# Recognizing an acidic loop and its neighboring strands on a HicB antitoxin

A protein surface that mixes carboxylates with exposed hydrophobic groups poses a double problem. Its partner must replace the water around the charges with hydrogen bonds or salt bridges, while fitting nonpolar groups against the patches between them. Here that surface belonged to a type II toxin-antitoxin system HicB family antitoxin from Chloroflexota, possibly a single domain of it, and the binder was an antibody Fv.

Target: MTRYRLPIEIQFLEEGYYLATSPALPGFLVQAETVEEVLRLAPGVAQRLIEAMREKGVPLPQALQSIEPPFHAELLVPV

Starting Fv: VH: QVQLVESGPGRVKPSQTLSLTCTVSGDSISNGEYSWNWIRQPAGKELEWIGRIFSTGNTRYNPSLKSRVTISVDRSKNEFSLTLNSVTAADTAVYFCGRREIRSKRTYWGQGTLVTVSS VL: AIQMTQSPSTLSASVGDRVTITCRASQDVKKLLAWYQQKPGKAPKLLIYDASKLHSGVPTRFSGSGSGTEFTLTISSLQPDDFASYYCQQSRGVWTFGRGTKVEIK

The predicted pose of the binder on its target:
Amino acid sequence: MTRYRLPIEIQFLEEGYYLATSPALPGFLVQAETVEEVLRLAPGVAQRLIEAMREKGVPLPQALQSIEPPFHAELLVPV
Amino acid sequence: QVQLVESGPGRVKPSQTLSLTCTVSGDSISNGEYSWNWIRQPAGKELEWIGRIFSTGNTRYNPSLKSRVTISVDRSKNEFSLTLNSVTAADTAVYFCGRREIRSKRTYWGQGTLVTVSS
Amino acid sequence: AIQMTQSPSTLSASVGDRVTITCRASQDVKKLLAWYQQKPGKAPKLLIYDASKLHSGVPTRFSGSGSGTEFTLTISSLQPDDFASYYCQQSRGVWTFGRGTKVEIK
Repeated sequence: MTRYRLPIEIQFLEEGYYLATSPALPGFLVQAETVEEVLRLAPGVAQRLIEAMREKGVPLPQALQSIEPPFHAELLVPV
Repeated sequence: QVQLVESGPGRVKPSQTLSLTCTVSGDSISNGEYSWNWIRQPAGKELEWIGRIFSTGNTRYNPSLKSRVTISVDRSKNEFSLTLNSVTAADTAVYFCGRREIRSKRTYWGQGTLVTVSS
Repeated sequence: AIQMTQSPSTLSASVGDRVTITCRASQDVKKLLAWYQQKPGKAPKLLIYDASKLHSGVPTRFSGSGSGTEFTLTISSLQPDDFASYYCQQSRGVWTFGRGTKVEIK
């Protein structure tokens, strides 16, 4: 199984919605009413986009780096 | 260039259902960079946002209308639609559809269509 | 819902005048405010977005300022094409519009 590092940026838009985008994966867009829901949806949206690119023979962006253990991650912790 | 055209009956009887369709050309209803909006304006009054739908099917409605409103998309026809139930004379207005750019917050408006609610 | 209070409701002016229209929000809308021009029987045309950014193709005599709860649209030198109604719109929440300002020939 290949894993990729997907950096994301989450911004407040309007109407109480958040938008996630990624500099490493153009076309990655996730909107939801909470940051938590954006984070929940983001992996599946990214996976489907990458799979669609592979099926159509579109090369993955070079900024999308495959990774191996050890992994490093950051959490948003609400208190 | 995007073009939005509203279509539907110009007159609806009280208590019936108003149904409108916005036909989109020059752009795709499935483009995730946009939301698809309905706005109305009674004669001589302020504009009122009815609601919007994202390409994913996610909707949000004006709370004042929420119990009566449905917005939907038809991807095969590149259209989105408005249904407003149980209309009264207060629902007489010009109805506009609009494409909203999610990031820049700019809206492209259709020409509008007058809907009159009368017996 | 966020209420938008727009003033004046009607404004009489001559070509060449400086025109100022004000919009107040009942809650902080940050810079999520737009200005539209509307002529009878036409759809609104976007003038200003994000409180102060001029939309493409809009003459530079139009300008917007403000943030939070108080916003201003200014026309520096009124032209014949500018006699119309003007509306503010906030989008921080459920969209709401001002009641409009009709700019008429003096």

H: and L: mark the antibody's heavy and light chains, each numbered sequentially, and unprefixed residues belong to the target. All structures and effects described here were predicted by a model, and real binding may differ.

At the start, CDR-L3 and heavy-chain arginines engaged the loop residues Glu14 and Glu15. CDR-H2 lay against Tyr17 on an adjoining strand, and CDR-H1 reached Gln31 on another.

## The glutamates and the Gln31 strand

Round 1 combined H:Arg60Lys in CDR-H2 with H:Arg100His in CDR-H3. H:Arg60 had lain against Glu15 and hydrogen-bonded to its backbone, while H:Arg100 had formed a salt bridge with Glu14. Predicted binding improved greatly, and the variant became the current lead. The antibody shifted: H:Lys60 paired with Glu33, H:Arg52 moved its salt bridge there from Glu15, and H:His100 hydrogen-bonded to Glu15. H:Thr56 also reached the helical Leu41. The gain probably reflected this whole rearrangement.

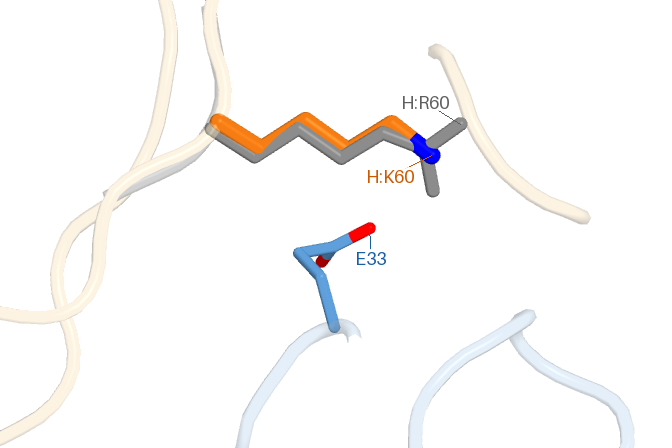
H:Arg60Lys near Glu33, with the old binder overlaid on the new pose, the old side chain gray, the new one orange and target residues blue. In every panel, a dashed line is a polar contact in that particular model; the description keeps to bonds found in a majority of the models.

Round 2 paired H:Gly32Asn in CDR-H1 with H:Ile102Val in CDR-H3. The glycine backbone had hydrogen-bonded to Gln31, and the isoleucine had rested on Tyr17, Leu19 and Gln31. The variant was far inferior by the score. H:Asn32 kept the backbone bond and added contacts with Leu29, but valine only grazed the target, and the H:Lys60 salt bridge disappeared. The additions apparently could not offset these losses.

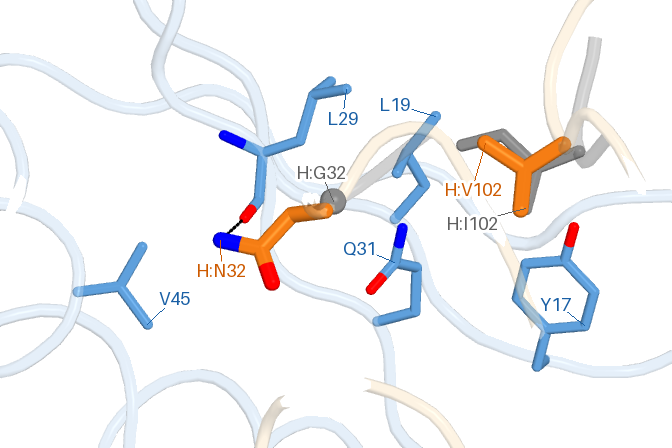
H:Ile102Val and H:Gly32Asn among Tyr17, Leu19, Leu29 and Gln31.

In round 3, H:Gly32Val changed the same glycine, and L:Ser91Arg replaced a CDR-L3 serine that hydrogen-bonded to Glu15. Predicted binding fell sharply, and the model could not place the antibody reliably. Both mutations put bulk where small residues had approached the target, so crowding was a possible cause.

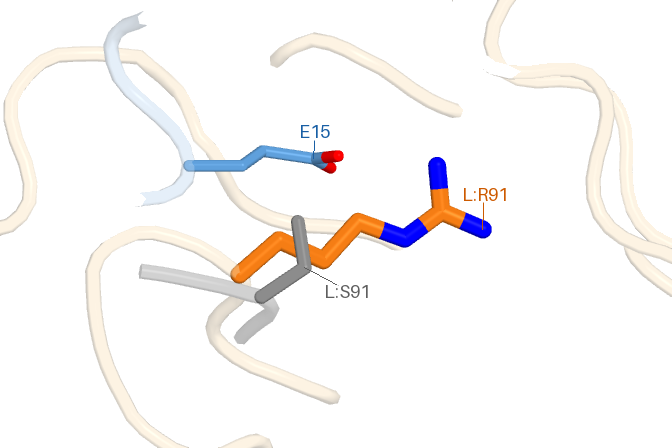
L:Ser91Arg near Glu15, overlaid on the lead's pose.

Round 4 introduced H:Phe54Thr, H:Lys60Tyr, H:His100Lys and L:Ser91Arg. The CDR-H2 phenylalanine had contacted Tyr17 and Gln31, the lysine had paired with Glu33, and the histidine and serine had bonded to Glu15. By the score, the result was much inferior. H:Lys100 formed a salt bridge with Glu15, and H:Tyr60 lay against Tyr17, Ala32 and Glu33. However, H:Thr54 no longer reached Tyr17, L:Arg91 scarcely met the acidic loop, and both salt bridges to Glu33 vanished. One new ion pair seemed poor compensation.

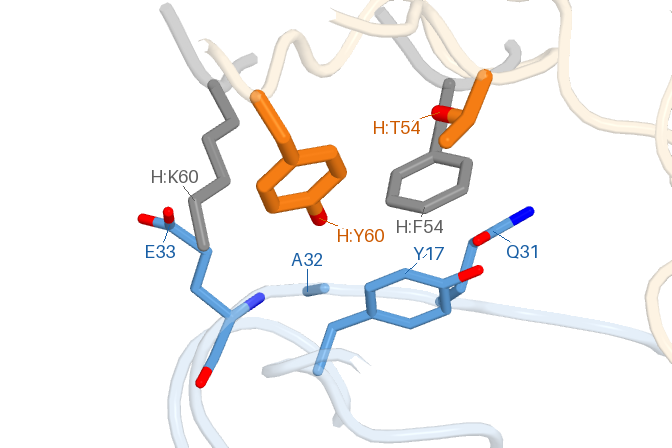
H:Lys60Tyr and H:Phe54Thr with Tyr17, Gln31, Ala32 and Glu33.

Round 5 brought H:Phe54Trp, H:His100Tyr, H:Ile102Val and H:Arg103Leu. The old residues had, respectively, contacted Tyr17 and Gln31, bonded to Glu15, covered Tyr17, Leu19 and Gln31, and brushed Leu29. A large improvement in predicted binding made this the current lead. H:Trp54 kept the ring contacts and added a hydrogen bond to Gln31, which phenylalanine's side chain cannot make. H:Tyr100 bonded to Glu15, H:Val102 rested on Gln31, and H:Leu103 gave Leu29 a nonpolar partner. H:Glu33 and H:Asn58 also gained hydrogen bonds to Gln31, although L:Ser91 lost its bond to Glu15. Better complementarity along the strands plausibly helped, but no single mutation could be credited.

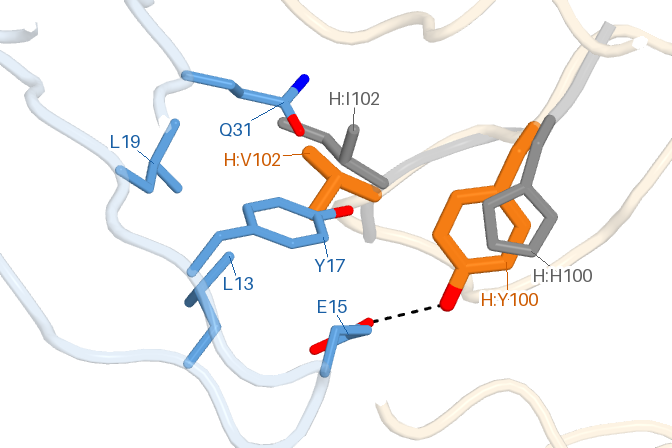
H:Ile102Val and H:His100Tyr beside Leu13, Glu15, Tyr17, Leu19 and Gln31.

## The CDR-L1 edge and the heavy-chain loops

Round 6 turned to CDR-L1 with L:Lys30Glu and L:Leu32Ile. Both original residues had touched Glu14, and the leucine had also touched Glu15. Predicted binding was greatly reduced, with no dependable pose. A carboxylate beside Glu14 may have been repelled, and isoleucine's branching may have spoiled the fit.

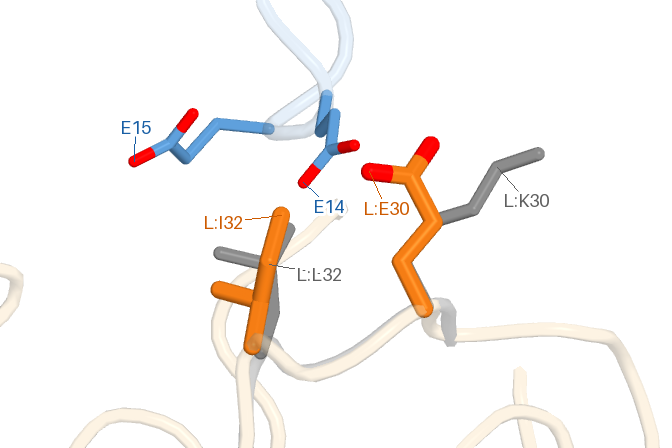
L:Leu32Ile and L:Lys30Glu near Glu14 and Glu15, overlaid on the lead's pose.

Round 7 restored two starting residues through H:Lys60Arg and H:Val102Ile, where lysine had paired with Glu33 and valine had contacted Gln31. This design proved far inferior by the score. H:Arg60 returned to the acidic loop, pairing with Glu14, and H:Ile102 met Leu29. The CDR-H1 backbone bonds to Gln31 and the H:Arg52 bridge to Glu33 were lost. Arginine and lysine carry the same charge, yet they appeared to favor different placements of the antibody.

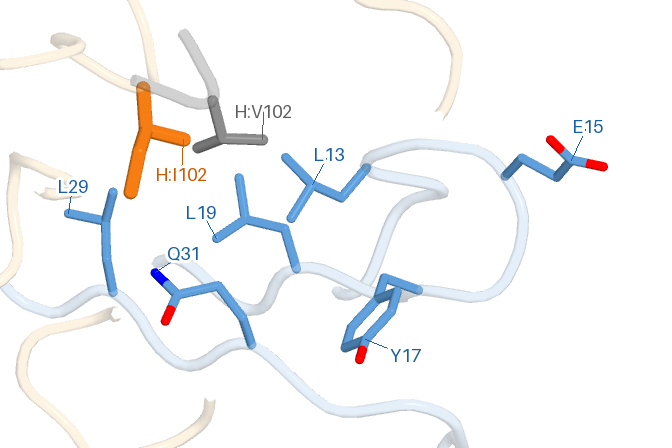
H:Val102Ile with Glu15, Tyr17, Leu19, Leu29 and Gln31.

Round 8 tested H:Thr56Arg, at the CDR-H2 contact with Leu41, together with L:Leu32Tyr, at the contact with Glu14 and Glu15. Predicted binding dropped steeply, and the complex was left uncertain. A long, charged side chain may have suited the nonpolar helix contact poorly, or tyrosine may have crowded the loop.

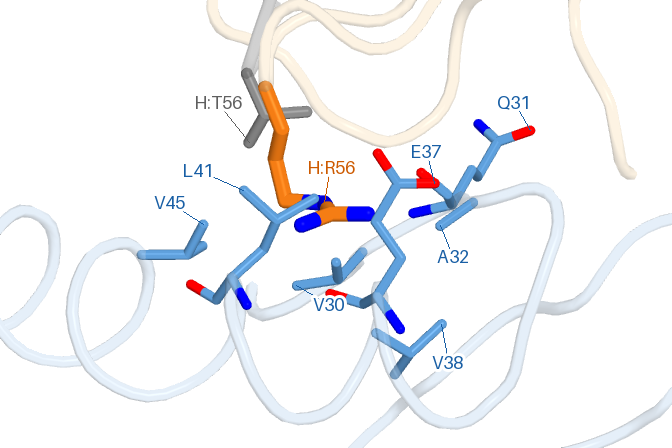
H:Thr56Arg near Gln31, Glu37 and Leu41, overlaid on the lead's pose.

In round 9, H:Leu103Asp and L:Lys30Ala replaced side chains that had rested on Leu29 and Glu14, respectively. The score marked the variant as much inferior, and no credible docking emerged. Aspartate would be costly to bury against leucine, while alanine removed a positive charge near the glutamates. Either could have contributed.

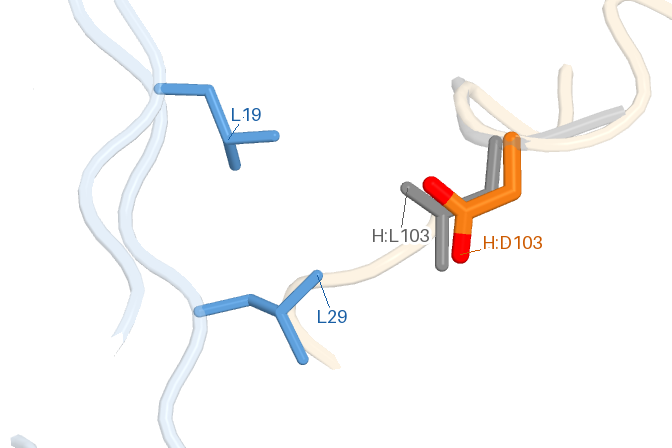
H:Leu103Asp near Leu19 and Leu29, overlaid on the lead's pose.

## The aromatic contacts and their surroundings

Round 10 applied H:Trp54Phe and H:Tyr100His. The tryptophan had covered Tyr17 and bonded to Gln31, and the tyrosine had bonded to Glu15. The reduction in predicted binding was large. Phenylalanine retained the packing without the hydrogen bond, histidine made no consistent contact, and H:Glu33 and H:Asn58 lost their bonds to Gln31. H:Val102 gained contact with Leu19, but the larger rings, singly or together, appeared important to the advance in round 5.

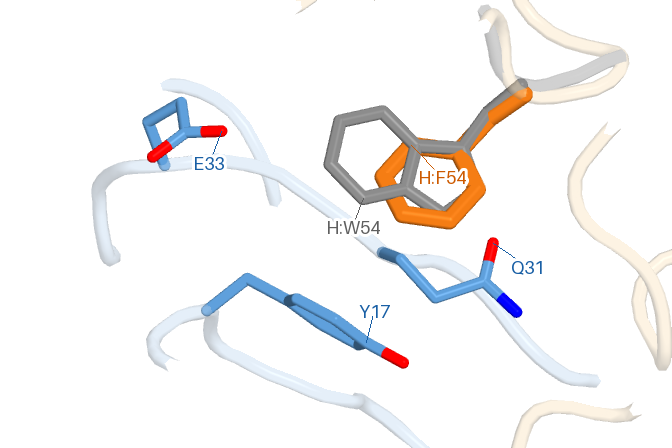
H:Trp54Phe with Tyr17, Gln31 and Glu33.

Round 11 joined H:Ser55Pro in CDR-H2 to H:Lys105Arg in CDR-H3. The serine had made no lasting contact, and the lysine had only skimmed Glu15. Predicted binding improved, and this variant took over as the current lead. H:Arg105 formed salt bridges with both Glu14 and Glu15, a role suited to its broad guanidinium group, and H:Trp54 gained contact with Glu33. The bridges were the likeliest explanation, although proline, also out of contact, might have steadied its loop.

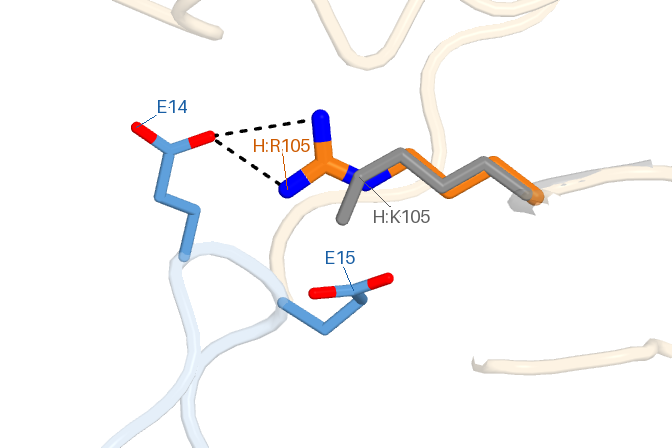
H:Lys105Arg beside Glu14 and Glu15.

Round 12 comprised H:Glu33Asp in CDR-H1 and H:Trp54Phe. The glutamate's backbone had bonded to Gln31, as had the tryptophan, which also touched Tyr17 and Glu33. The outcome was far inferior by the score. Aspartate preserved the backbone bond, H:Tyr34 added one, and phenylalanine lay against Tyr17, Gln31 and Ala32. Yet the bonds from H:54 and H:Asn58 to Gln31 disappeared, along with the H:Lys60 salt bridge. As in round 10, the indole seemed to support a wider polar network.

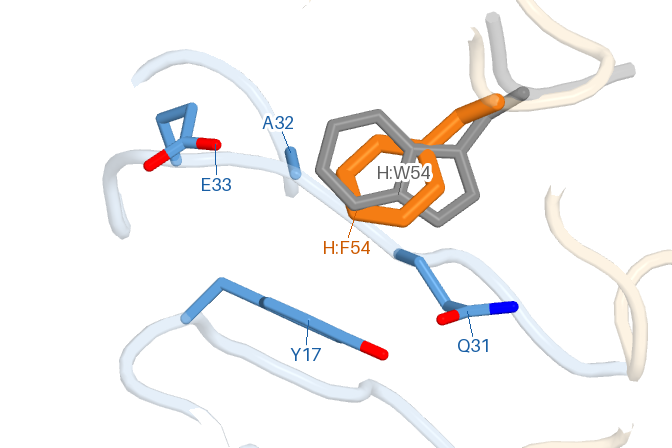
H:Trp54Phe with Tyr17, Gln31, Ala32 and Glu33.

## CDR-H1 beside Gln31

Round 13 combined H:Tyr34Leu, H:Thr56Asp, H:Val102Ile and L:Leu32Ile. The tyrosine had lightly touched Gln31, while the others had contacted Leu41, Gln31 and the acidic loop, respectively. Predicted binding was heavily reduced, and the pose became unreliable. Aspartate near Leu41 and Glu37 was one plausible liability among the four mutations.

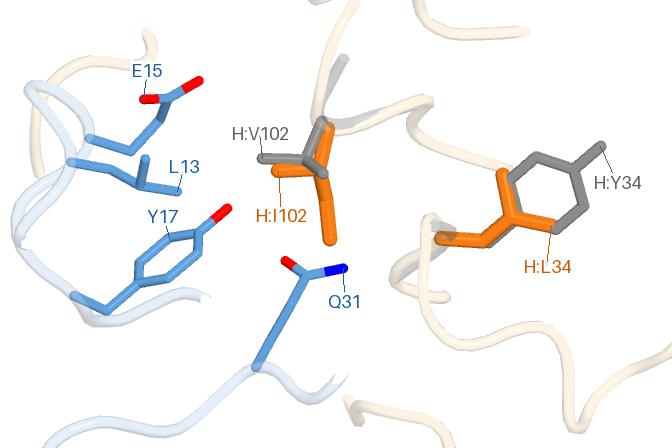
H:Val102Ile and H:Tyr34Leu near Glu15, Tyr17 and Gln31, overlaid on the lead's pose.

In round 14, H:Tyr34Asn altered that light contact with Gln31, and H:Trp54Lys replaced the ring spanning Tyr17, Gln31 and Glu33. The variant scored as far inferior, without a trustworthy model of the complex. A flexible lysine probably could not substitute for the flat indole surface, even with Glu33 nearby.

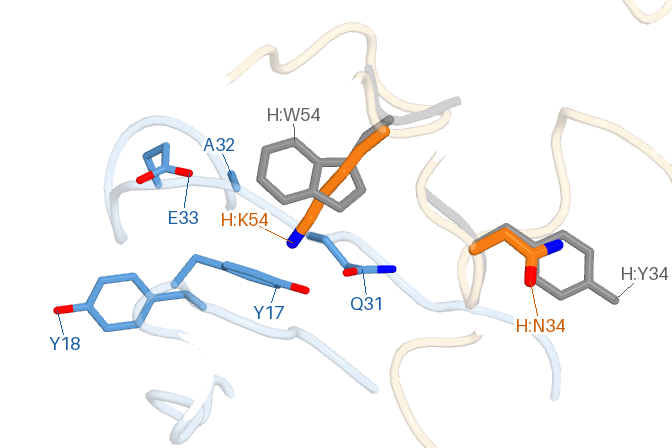
H:Trp54Lys and H:Tyr34Asn near Tyr17, Gln31 and Glu33, overlaid on the lead's pose.

Round 15 made the mutations H:Tyr34Lys, H:Arg105Lys, L:Lys30Arg and L:Ser91Trp. The arginine had bridged Glu14 and Glu15, and the lysine had contacted Glu14. The tyrosine and serine had lain just within reach of Gln31 and Glu15, respectively. Predicted binding again suffered a large reduction, and no binding mode could be assigned with confidence. Removing the bridging arginine probably mattered, but an earlier lead had docked with lysine there, so the other mutations likely contributed.

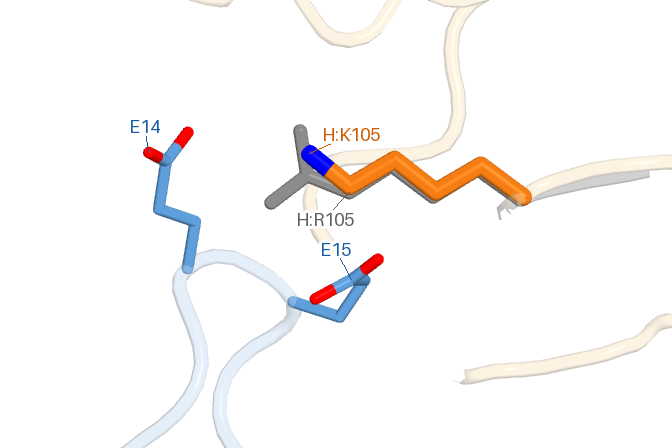
H:Arg105Lys beside Glu14 and Glu15.

## What the site asks of a binder

The best design came from round 11. It carried H:Phe54Trp, H:Ser55Pro, H:Arg60Lys, H:Arg100Tyr, H:Ile102Val, H:Arg103Leu and H:Lys105Arg with the original light chain. It was far superior to the start by the score, and its interface was predicted with confidence.

Final Fv: VH: QVQLVESGPGRVKPSQTLSLTCTVSGDSISNGEYSWNWIRQPAGKELEWIGRIWPTGNTKYNPSLKSRVTISVDRSKNEFSLTLNSVTAADTAVYFCGRYEVLSRRTYWGQGTLVTVSS VL: AIQMTQSPSTLSASVGDRVTITCRASQDVKKLLAWYQQKPGKAPKLLIYDASKLHSGVPTRFSGSGSGTEFTLTISSLQPDDFASYYCQQSRGVWTFGRGTKVEIK

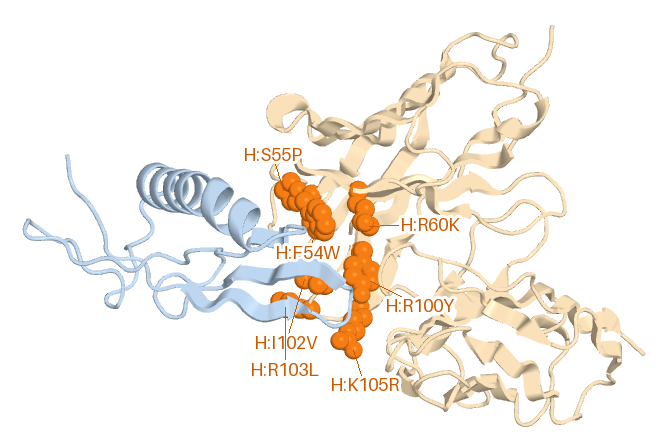
The final complex, with the target pale blue, the binder pale orange and side chains that differ from the start shown as orange spheres.

The predictions favored positive charge at two separate places: H:Arg105 against Glu14 and Glu15, and H:Lys60 with H:Arg52 against Glu33. Between them, they favored aromatic side chains able to hydrogen-bond, with H:Trp54 at Tyr17 and Gln31 and H:Tyr100 at Glu15. Gln31 also engaged H:Asn58 and the backbones of H:Gly32 and H:Glu33. Compact, uncharged residues completed the fit: H:Val102 on Gln31, H:Leu103 on Leu29 and H:Thr56 on Leu41. L:Lys30, L:Leu32 and the CDR-L3 backbone held the acidic loop.

The predictions disfavored variants that replaced H:Trp54 or H:Tyr34, enlarged H:Gly32 or L:Ser91, put charge against the target's leucines, or altered the CDR-L1 contacts. Because mutations always came in groups, these preferences applied more firmly to combinations than to single residues. Added positive charge was not enough in itself, and the favored designs placed it where the hydrogen bonds around Gln31 stayed intact.